# Side-chain chemistry at the interface between a helical minibinder and a DUF695 domain-containing protein

## The chemical problem at this site

The target was a DUF695 domain-containing protein from Verrucomicrobiaceae. The binding site was a mixed surface. Greasy side chains (Phe112, Val116, Ile120, Phe138, Phe140) lay among charged ones of both signs: Arg48 and Arg113 on one hand, Asp23, Glu101, Glu132 and Asp137 on the other. Exposed strand and loop backbone added polar groups that needed partners. A binder therefore had to cover apolar surface while matching each charge and hydrogen-bonding group it approached.

Target sequence: MSSKNSMNVCPDYNWESYSYNTDSGPVIVGFHTDSNKIEKSKYPLCARVLITIKAPNQNGGPSQDEAQVLWDMEDRLVELLNAENAPCLLLGRLTHSGTRELVFQVADYTPFRPPVGRWIREHGDYETNVSEHDGWDFFFASVWPSATSWALIFDRRVVDNLVQAGSDPSKPHSLEFVFRGNIGGLEQMYAALTAKGYSLLEASASEFRLVMARSMPLDVGAIFRESLSHREACQRLNIEYDGWGASVVT

The binder was a 90-residue helical minibinder. In the starting model, its helices 2 and 3 and the loop between them made most of the contacts, and the loop before helix 4 reached target Ile120.

Starting binder sequence: MVEVEELIENGEVDEELLKELKEKIKKYKEEKREIYRKIREYPLDSEERRKLYRKIDELQAEVLEFYRKVFGVNYFDFDSFFEFLEELKE

The predicted pose of the binder on its target:
């Protein structure tokens, strides 16, 4: 039979991770990066499948061995949902406080619930629960990164790409920060960044574009502090921050 | 496996416990609705909103535990539980 069914519960598309801290400890999040492109009206329901971790470590996560069991449990659930053509998408994974959560957006609970029920019965040695919510509110509240978390994810990606390409992260790189928008806002950004010691690489009134450079090692935390400052300034100036890049430095 | 509806129809369920379960489900639905209202008052990525979702989880677990007491079964099928909750709407 065909292996390219249109109802792929966990299609082969990009996942990212991030974490945040709470009073109860860290929350480790995995999420599908294109979730914001999904037509929300097709999957208007949320279902959270919660698994109690048997032997959580001090951070509330599984041991290496139990993590493999949890991955196998997730794979089996996706397999059962796919076999029934359940109209749902696995879009998030939370690990926190001794719990693993699998976060689905669902078109219709009726075909979703039977395969989940079978999965629960197959894994009776685990304590599990299912929590259902209308809409996308839970997903965007607890799974989708905040603007701040996204800023860090983007900076980490650029650093990781440079290191993978051969960059030595301890060496200074000319970080090229890109801005777009109204000319008055760009002129103010230029003045502010020049005062901070940035160099001008490009200014184009016709393309509404400004590129400013600063020499820094590839320290994700330091870069994030700079890029966050740029995002805040752009908001005040009503211009756009388009990210940054650098050439590889071996 | 005896269907929950058959147990009720055959009079095999303690009537006082069934009445209490129906009241717990009604209260759960009212409390969940109240919690959703409170959730909207907090920023989307706030710890307060996340704690409120946990409170819904706790309420749901209490209803499930009591359901097991009413029907005398060691395990409640996910399918049956959510369908049962839906059928107890007024």
């Amino acid at each position: 039979m065909s292996s390219k069914n249109s109802m792929n519960v966990c299609p082969d598309y990009n996942w990212e991770s991030y974490s945040y801290n709470t009073d109860s400890g860290p929350v480790i999040v995995g999420f599908h990066t294109d979730s914001n492109k999904i037509e929300k009206s097709k999957y208007p329901l949320c279902a959270r499948v919660l698994i109690t971790i048997k032997a959580p470590n001090q951070n509330g996560g599984p041991s290496q061995d139990e993590a493999q069991v949890l991955w196998d449990m997730e794979d089996r659930l996706v397999e059962l949902l796919n076999a029934e053509n359940a109209p749902c998408l696995l879009l998030g994974r939370l690990t926190h406080s001794g719990t693993r959560e699998l976060v689905f957006q669902v078109a219709d609970y009726t075909p979703f619930r039977p395969p989940v029920g079978r999965w629960i019965r197959e894994h009776g040695d685990y304590e599990t629960n299912v929590s259902e919510h209308d809409g996308w509110d839970f997903f965007f509240a607890s799974v989708w990164p905040s603007a701040t978390s996204w800023a860090l994810i983007f900076d980490r990606r650029v650093v990781d790409n440079l290191v993978q390409a051969g960059s030595d992260p301890s060496k200074p790189h000319s970080l090229e920060f890109v801005f777009r928008g109204n000319i008055g806002g760009l002129e103010q950004m230029y003045a502010a960044l020049t005062a901070k010691g940035y160099s001008l690489l490009e200014a184009s009134a016709s393309e509404f574009r400004l590129v400013m450079a600063r020499s820094m090692p590839l320290d994700v935390g330091a870069i994030f502090r700079e890029s966050l400052s740029h995002r805040e300034a752009c908001q005040r100036l009503n211009i756009e921050y388009d990210g940054w890049g650098a050439s590889v430095v071996t | 496996m005896v269907e929950v509806e058959e147990l009720i129809e055959n009079g095999e369920v303690d009537e006082e416990l069934l009445k209490e379960l129906k009241e717990k489900i009604k209260k759960y639905k009212e409390e969940k609705r109240e919690i959703y209202r409170k959730i909207r008052e907090y920023p989307l990525d706030s710890e307060e909103r996340r704690k409120l979702y946990r409170k819904i989880d706790e309420l749901q677990a209490e209803v499930l535990e009591f359901y097991r007491k009413v029907f005398g079964v060691n395990y409640f099928d996910f399918d049956s539980f959510f369908e049962f909750l839906e059928e107890l709407k007024e």

All structures and effects described here were computed by a prediction model, not measured, and real binding may differ. Each mutant was compared with the parent, meaning the best design up to that point.

## Helices 2 and 3 over the loop and strands

The first mutant carried p.Glu47Ile, near the start of helix 3. In the parent, Glu47 packed on target Thr22 and Asp23 and hydrogen-bonded to the backbone of Asp23, although its own negative charge sat close to that of Asp23. The mutant was predicted to bind more weakly, and Glu47 was kept. The model did not place Ile47 reliably. A likely reason is that isoleucine's side chain cannot form the hydrogen bond that glutamate made.

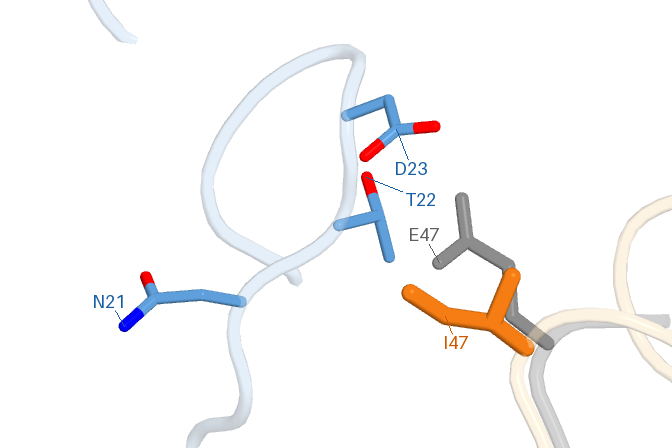
Close-up of p.Glu47Ile, with the old side chain in gray, the new one in orange and target residues Asn21, Thr22 and Asp23 in blue. Throughout, dashed lines are the polar contacts of just the one model drawn; the discussion ignores those that don't recur across predictions.

The next change, p.Ile56Ser, lay further along helix 3, where Ile56 made only slight contact with target His133. Predicted affinity was lower, so the parent was unchanged. Ser56 made no lasting contact with the target, while binder Tyr36 newly packed on His133 and binder Leu44 on target Asp137. Those gains evidently did not compensate in the prediction, perhaps because serine offers less apolar surface than isoleucine.

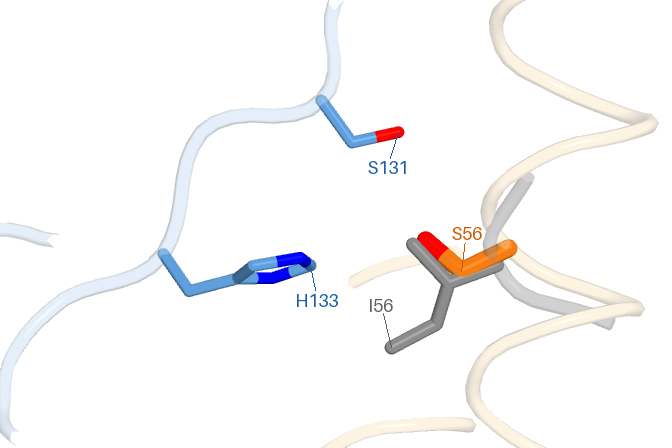
Close-up of p.Ile56Ser beside target residues Ser131 and His133.

The same position was then changed by p.Ile56Asn, again replacing a side chain that only grazed target His133. The change was predicted to be harmful, and Ile56 stayed. No dependable placement emerged for Asn56, so its contacts cannot explain the result. A polar side chain may simply suit this spot less well than an apolar one, which would fit the serine mutant too.

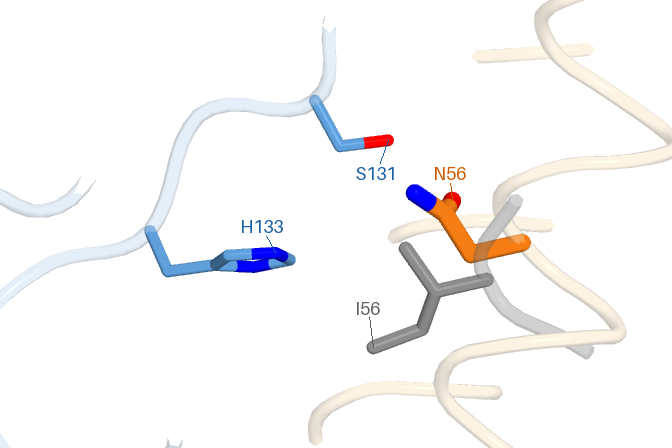
Close-up of p.Ile56Asn beside target residues Ser131 and His133.

In helix 2, p.Lys32Ala removed a lysine that hydrogen-bonded to the backbone of target Glu132. Predicted affinity fell, and the parent kept Lys32. The position of Ala32 was uncertain in the model, but alanine's side chain has no hydrogen-bonding group, so loss of that bond is the probable cause.

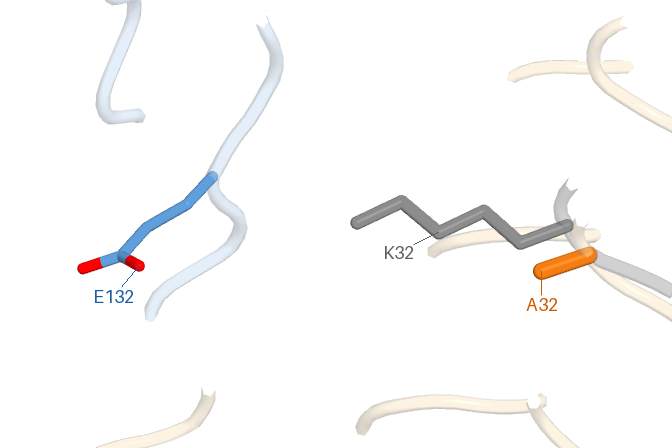
Close-up of p.Lys32Ala beside target residue Glu132.

Back in helix 3, p.Asp57Lys reversed the charge of a residue that formed a salt bridge with target Arg48 and a hydrogen bond to target Ser131. The predicted effect was strongly negative, and Asp57 was retained. Lys57 had no well-defined pose. The likeliest explanation is electrostatic: an attractive pair with Arg48 was replaced by two positive charges.

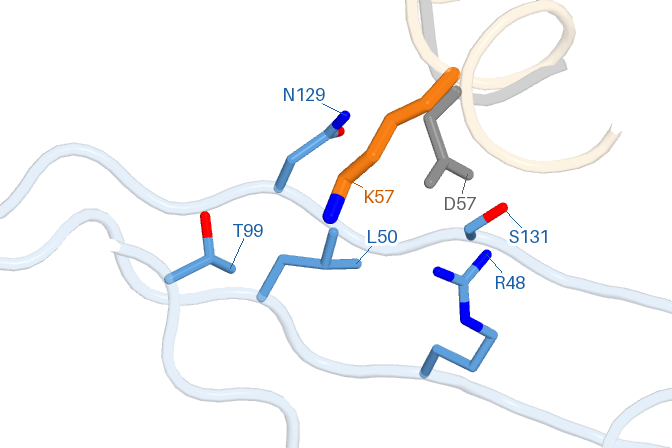
Close-up of p.Asp57Lys, with the mutant laid onto the parent's pose, near target residues Arg48, Leu50, Thr99, Asn129 and Ser131.

## Helix 4 beside Arg113 and Ile120

The change p.Phe78Asn fell in helix 4. Phe78 had no lasting contact with the target, though the target helix bearing Arg113 and Ile120 was nearby. The mutant was predicted to bind much more tightly and became the new parent, carrying Asn78 forward. Asn78 hydrogen-bonded to the backbone of target Arg113 and packed on Ile120. Elsewhere, binder Phe76 now packed on target Asn129 and Val130, and binder Glu86 formed a salt bridge with Arg113. The new polar contact probably helped, but its share cannot be separated from those of the neighbouring gains.

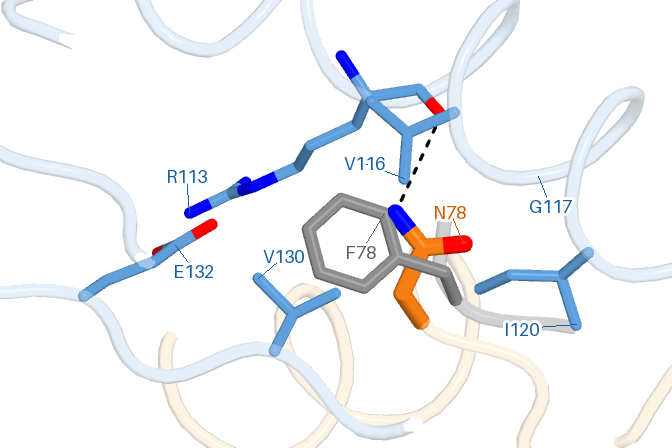
Close-up of p.Phe78Asn among target residues Arg113, Val116, Gly117, Ile120, Val130 and Glu132.

## Helix 3 and the loop before helix 4

The change p.Arg54Ala shortened a helix 3 side chain. Arg54 had reached target His96 and Glu101 in the starting model, but in the current parent these contacts were not consistently held. Predicted affinity was lower, and Arg54 remained. Ala54 made no lasting contact either, so the comparison of contacts does not account for the loss. Removal of a positive charge near Glu101 is one possibility.

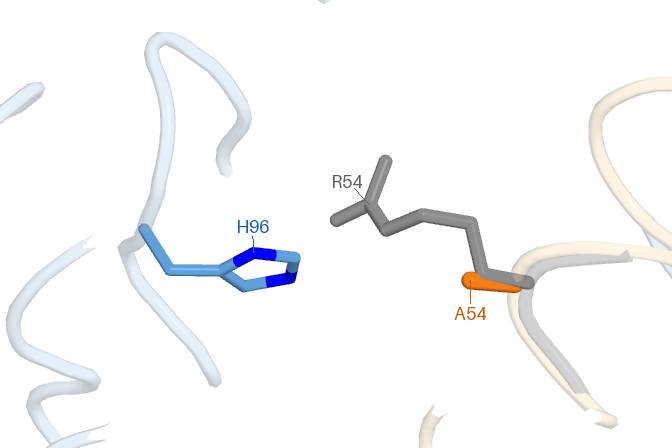
Close-up of p.Arg54Ala beside target residue His96.

Position 47 was revisited with p.Glu47Tyr. In this parent, Glu47 packed on target Thr22 and lay close to the like-charged Asp23. The mutant was predicted to bind more weakly, so Glu47 was again kept. Tyr47 still packed on Thr22, but the salt bridge between binder Lys51 and target Asp23 disappeared. The loss of that charge pair offers a plausible reason, even though the change also removed a like charge.

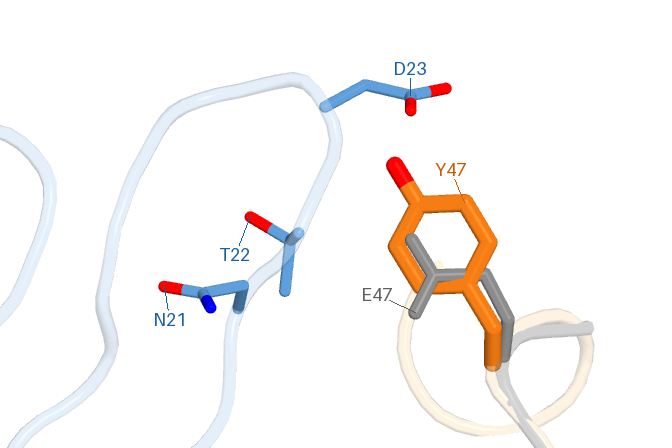
Close-up of p.Glu47Tyr beside target residues Asn21, Thr22 and Asp23.

In the loop leading to helix 4, p.Phe76Trp exchanged one aromatic side chain for a larger one. Phe76 had packed on target Ile120, Asn129 and Val130. The change was predicted to be harmful, and the parent kept Phe76. Trp76 packed on target Arg113, Val116, Gly117, Ile120 and Val130, a broader set. However, Asn78 lost its hydrogen bond to the Arg113 backbone, Glu86 its salt bridge with Arg113, and binder Phe82 its packing on Val130. The bulkier ring may have gained its contacts at the neighbours' expense.

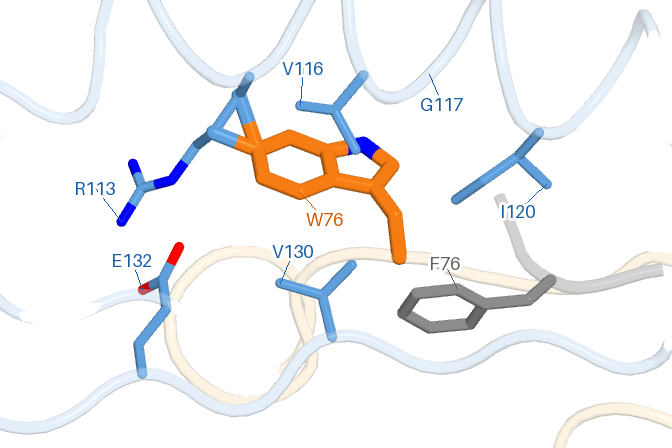
Close-up of p.Phe76Trp, with the parent binder laid onto the mutant's pose, near target residues Arg113, Val116, Gly117, Ile120, Val130 and Glu132.

## Hydrogen bonds along the strand from Asn129 to His133

In helix 2, p.Tyr36Phe removed only a hydroxyl group. Tyr36 had hydrogen-bonded to target His133. Predicted affinity fell sharply, and Tyr36 was retained. Phe36 made only slight contact with His133, and binder Tyr53 lost its hydrogen bond to the backbone of target Phe138, while binder Lys51 newly packed on target Asp23. The missing hydroxyl, and with it the bond to His133, is the simplest explanation.

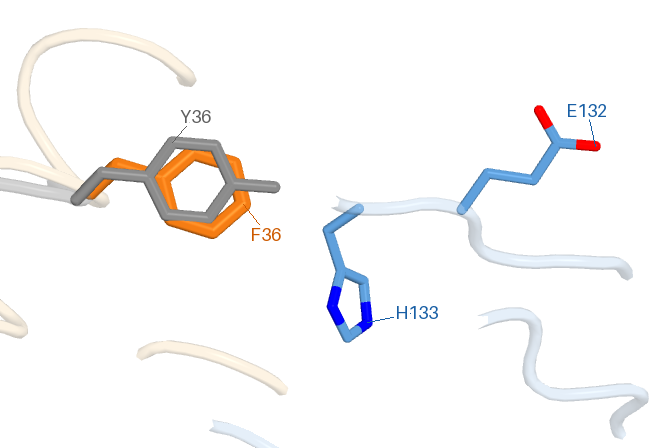
Close-up of p.Tyr36Phe beside target residues Glu132 and His133.

Helix 3 was next altered by p.Gln60Val. Gln60 had hydrogen-bonded to target Asn129 and to the backbone of target Val130. The mutant was predicted to bind far more weakly, leaving Gln60 in the parent. Val60 only brushed those two residues. Binder Phe76 also lost its packing on target Ile120, Asn129 and Val130, and the new packing of binder Leu64 on Asn129 did not make up for this in the prediction. Valine's side chain has no group to replace the amide's hydrogen bonds, which probably contributed.

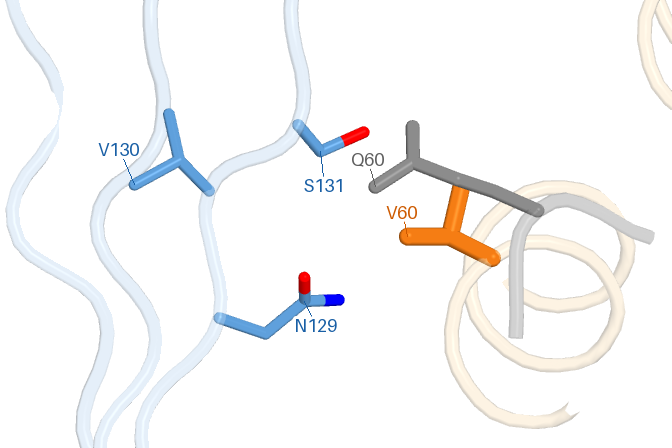
Close-up of p.Gln60Val beside target residues Asn129, Val130 and Ser131.

## The Arg113 corner

The change p.Glu86Gln, in helix 4, neutralized a side chain while nearly preserving its size. Glu86 had formed a salt bridge with target Arg113. The predicted effect was strongly negative, and Glu86 stayed in the parent. Gln86 made only marginal contact with Arg113. Since the two side chains are so similar in size, loss of the negative charge is the likely cause.

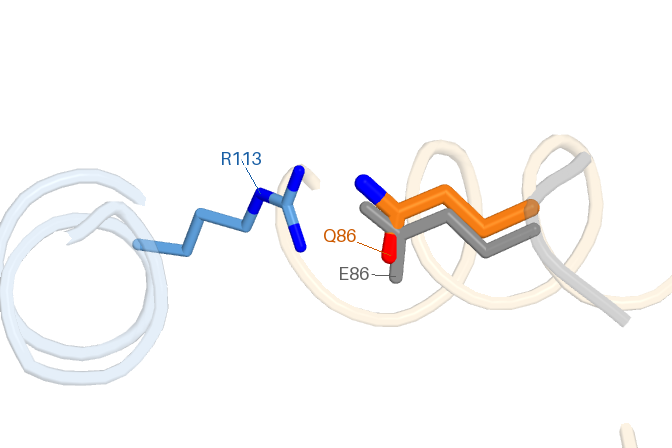
Close-up of p.Glu86Gln beside target residue Arg113.

## The loop at Ser146, and position 60 again

The change p.Asp45His lay in the loop between helices 2 and 3, where Asp45 made little contact with target Ala141 and Ser146. Predicted affinity rose, and His45 was carried forward in a new parent alongside Asn78. His45 hydrogen-bonded to the backbone of target Phe140 and Trp144 and packed on Ser146. Binder Arg50 also hydrogen-bonded to target Tyr20, and Asn78 packed on target Val130. Histidine's ability to hydrogen-bond with exposed backbone probably favoured it here.

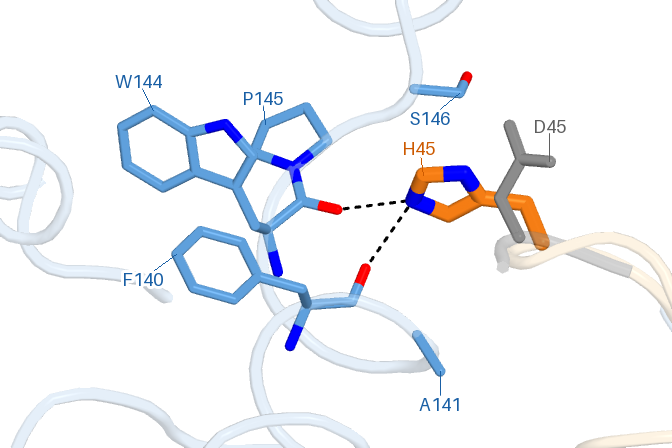
Close-up of p.Asp45His among target residues Phe140, Ala141, Trp144, Pro145 and Ser146.

Position 60 was tested again with p.Gln60Glu, replacing the side chain that hydrogen-bonded to target Asn129 and the Val130 backbone. The mutant was predicted to bind more weakly, and Gln60 was kept. Glu60 hydrogen-bonded to target Ser131 instead. One new bond apparently did not replace the two lost; a neutral amide may suit this place better than a carboxylate.

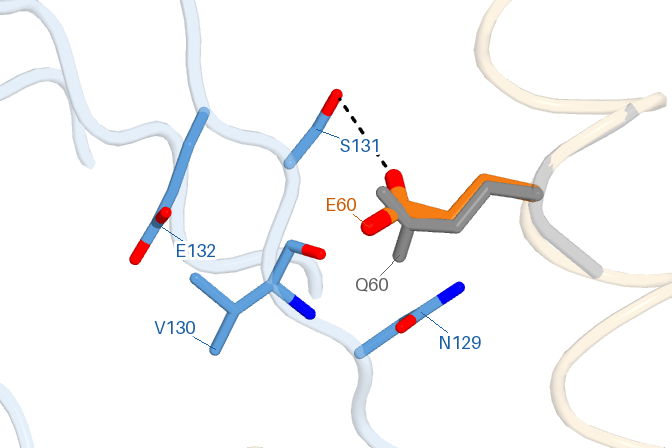
Close-up of p.Gln60Glu among target residues Asn129, Val130, Ser131 and Glu132.

The loop residue was then changed by p.His45Leu, removing the side chain that hydrogen-bonded to the backbone of target Phe140 and Trp144 and packed on Ser146. The change was predicted to be harmful, and His45 remained. Leu45 packed on target Tyr20, Ser142, Pro145 and Ser146, its backbone hydrogen-bonded to that of target Ala141, and binder Arg50 packed on target Val27. Yet binder Arg49 and Lys51 lost their salt bridges with target Asp137 and Asp23, and binder Tyr53 its hydrogen bond to Asp137. More apolar packing seems not to have repaid the lost polar contacts.

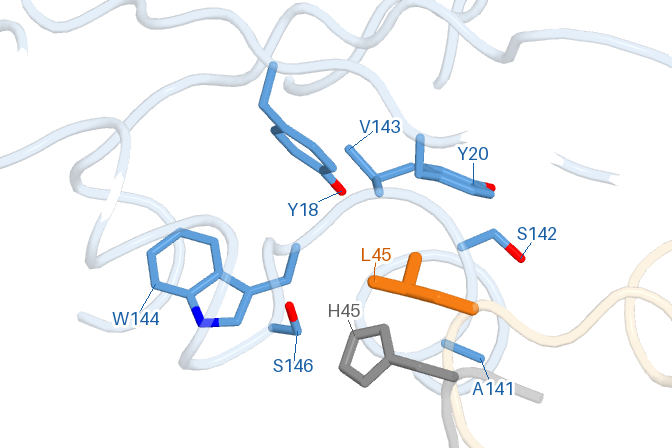
Close-up of p.His45Leu among target residues Tyr18, Tyr20, Ala141, Ser142, Val143, Trp144 and Ser146.

## Helix 4 and its leading loop

The change p.Asn78Tyr returned to helix 4, where Asn78 hydrogen-bonded to the backbone of target Arg113 and packed on Ile120 and Val130. The mutant was predicted to bind more tightly, and with Tyr78 and His45 it became the parent. Tyr78 packed on target Phe112, Arg113, Val116, Ile120, Val130 and Glu132 and hydrogen-bonded to Glu132. The Arg113 backbone bond was given up, as was the packing of binder Phe82 on Val130. Tyrosine probably suited the site by joining a broad aromatic surface to a polar hydroxyl.

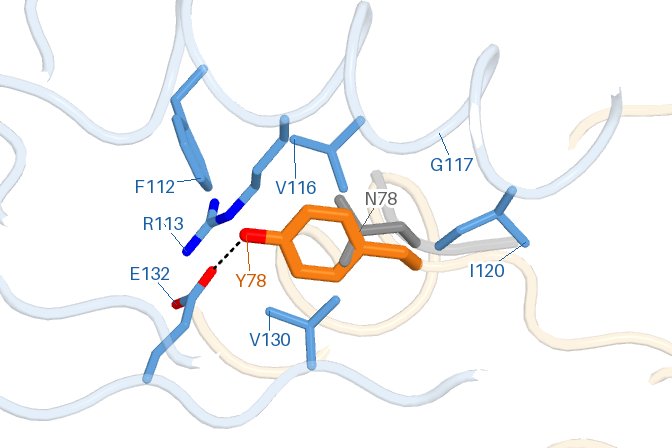
Close-up of p.Asn78Tyr among target residues Phe112, Arg113, Val116, Gly117, Ile120, Val130 and Glu132.

Also in helix 4, p.Glu83Gln neutralized a residue that only grazed target Arg113. The change was predicted to be essentially neutral, and the parent retained Glu83. Gln83 had no lasting contact with the target, while binder Arg50 gained a hydrogen bond to the backbone of target Ala141. Glu83 had contributed little contact to begin with, which may be why its charge mattered little.

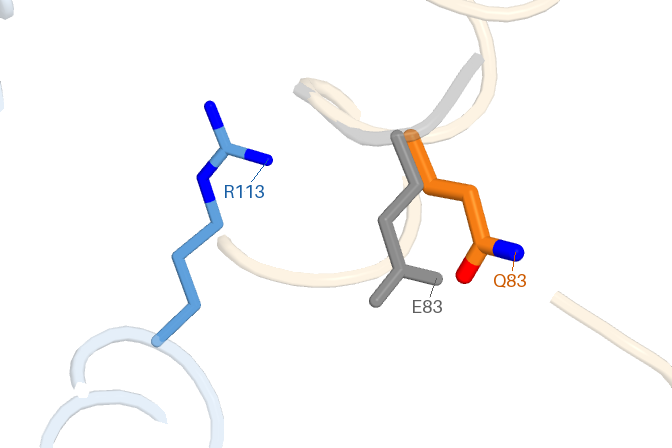
Close-up of p.Glu83Gln beside target residue Arg113.

The leading loop was altered by p.Phe76Ser, which replaced the aromatic ring packed on target Ile120, Asn129 and Val130. Predicted affinity was lower, so Phe76 was kept. Ser76 made no lasting contact with the target, and binder Arg54 lost its salt bridge with target Glu101 while moving out of range of the like-charged Arg48. Serine is probably too small and polar to replace the ring's packing.

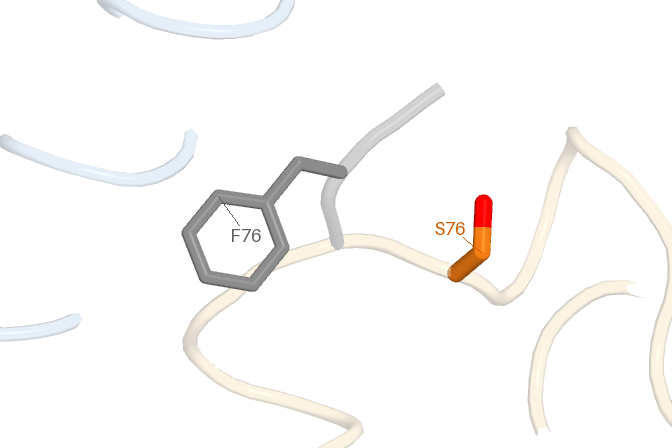
Close-up of p.Phe76Ser, with the parent binder laid onto the mutant's pose and no target residue near enough to be drawn.

## The resulting design and what the target wants

The best design overall differed from the starting one by p.Asp45His/p.Phe78Tyr, and its predicted affinity was much higher.

Best binder sequence: MVEVEELIENGEVDEELLKELKEKIKKYKEEKREIYRKIREYPLHSEERRKLYRKIDELQAEVLEFYRKVFGVNYFDYDSFFEFLEELKE

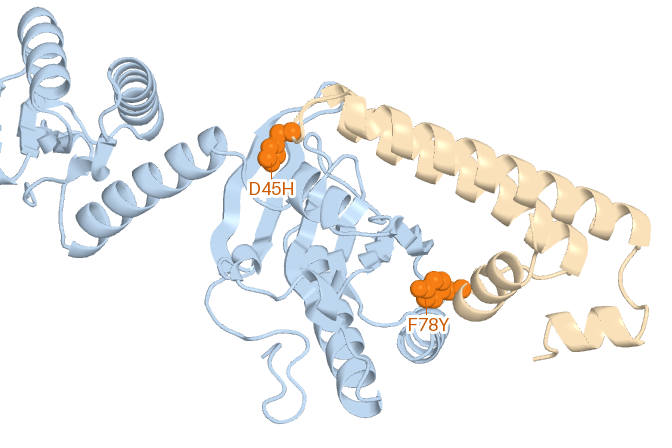
The whole complex of the best design, with the target in pale blue, the binder in pale orange and the changed side chains, His45 and Tyr78, as orange spheres.

The predictions favored a binder that met this target's polar groups one by one and covered its apolar helix with well-sized aromatics. Along the strand from Asn129 to His133, they favored hydrogen-bonding side chains: Tyr36 for His133, Lys32 for the Glu132 backbone, and neutral Gln60 for Asn129 and the Val130 backbone. Valine and glutamate both did worse at position 60. Charge had to be matched, with Asp57 facing Arg48 and Glu86 facing Arg113. Loss of the negative charge at position 86, or its reversal at position 57, was predicted to be very costly, whereas at position 83 neutralization made little difference.

Against the target helix containing Arg113 and Ile120, a tyrosine at position 78 was favored over asparagine, and asparagine over phenylalanine, which suggests a benefit from polar capacity as well as ring surface. At position 76, phenylalanine was preferred to both the larger tryptophan and the small serine. In the loop near Ser146, histidine at position 45 outdid both aspartate and leucine, consistent with a need for hydrogen bonds to exposed backbone.

Other preferences were clearer than their causes. Glu47 was favored over isoleucine and tyrosine despite its closeness to Asp23, Ile56 over serine and asparagine despite its modest contact, and Arg54 over alanine. The predictions therefore advised against giving up hydrogen bonds for apolar packing alone, placing like charges together, or enlarging a side chain where it might disturb its neighbours.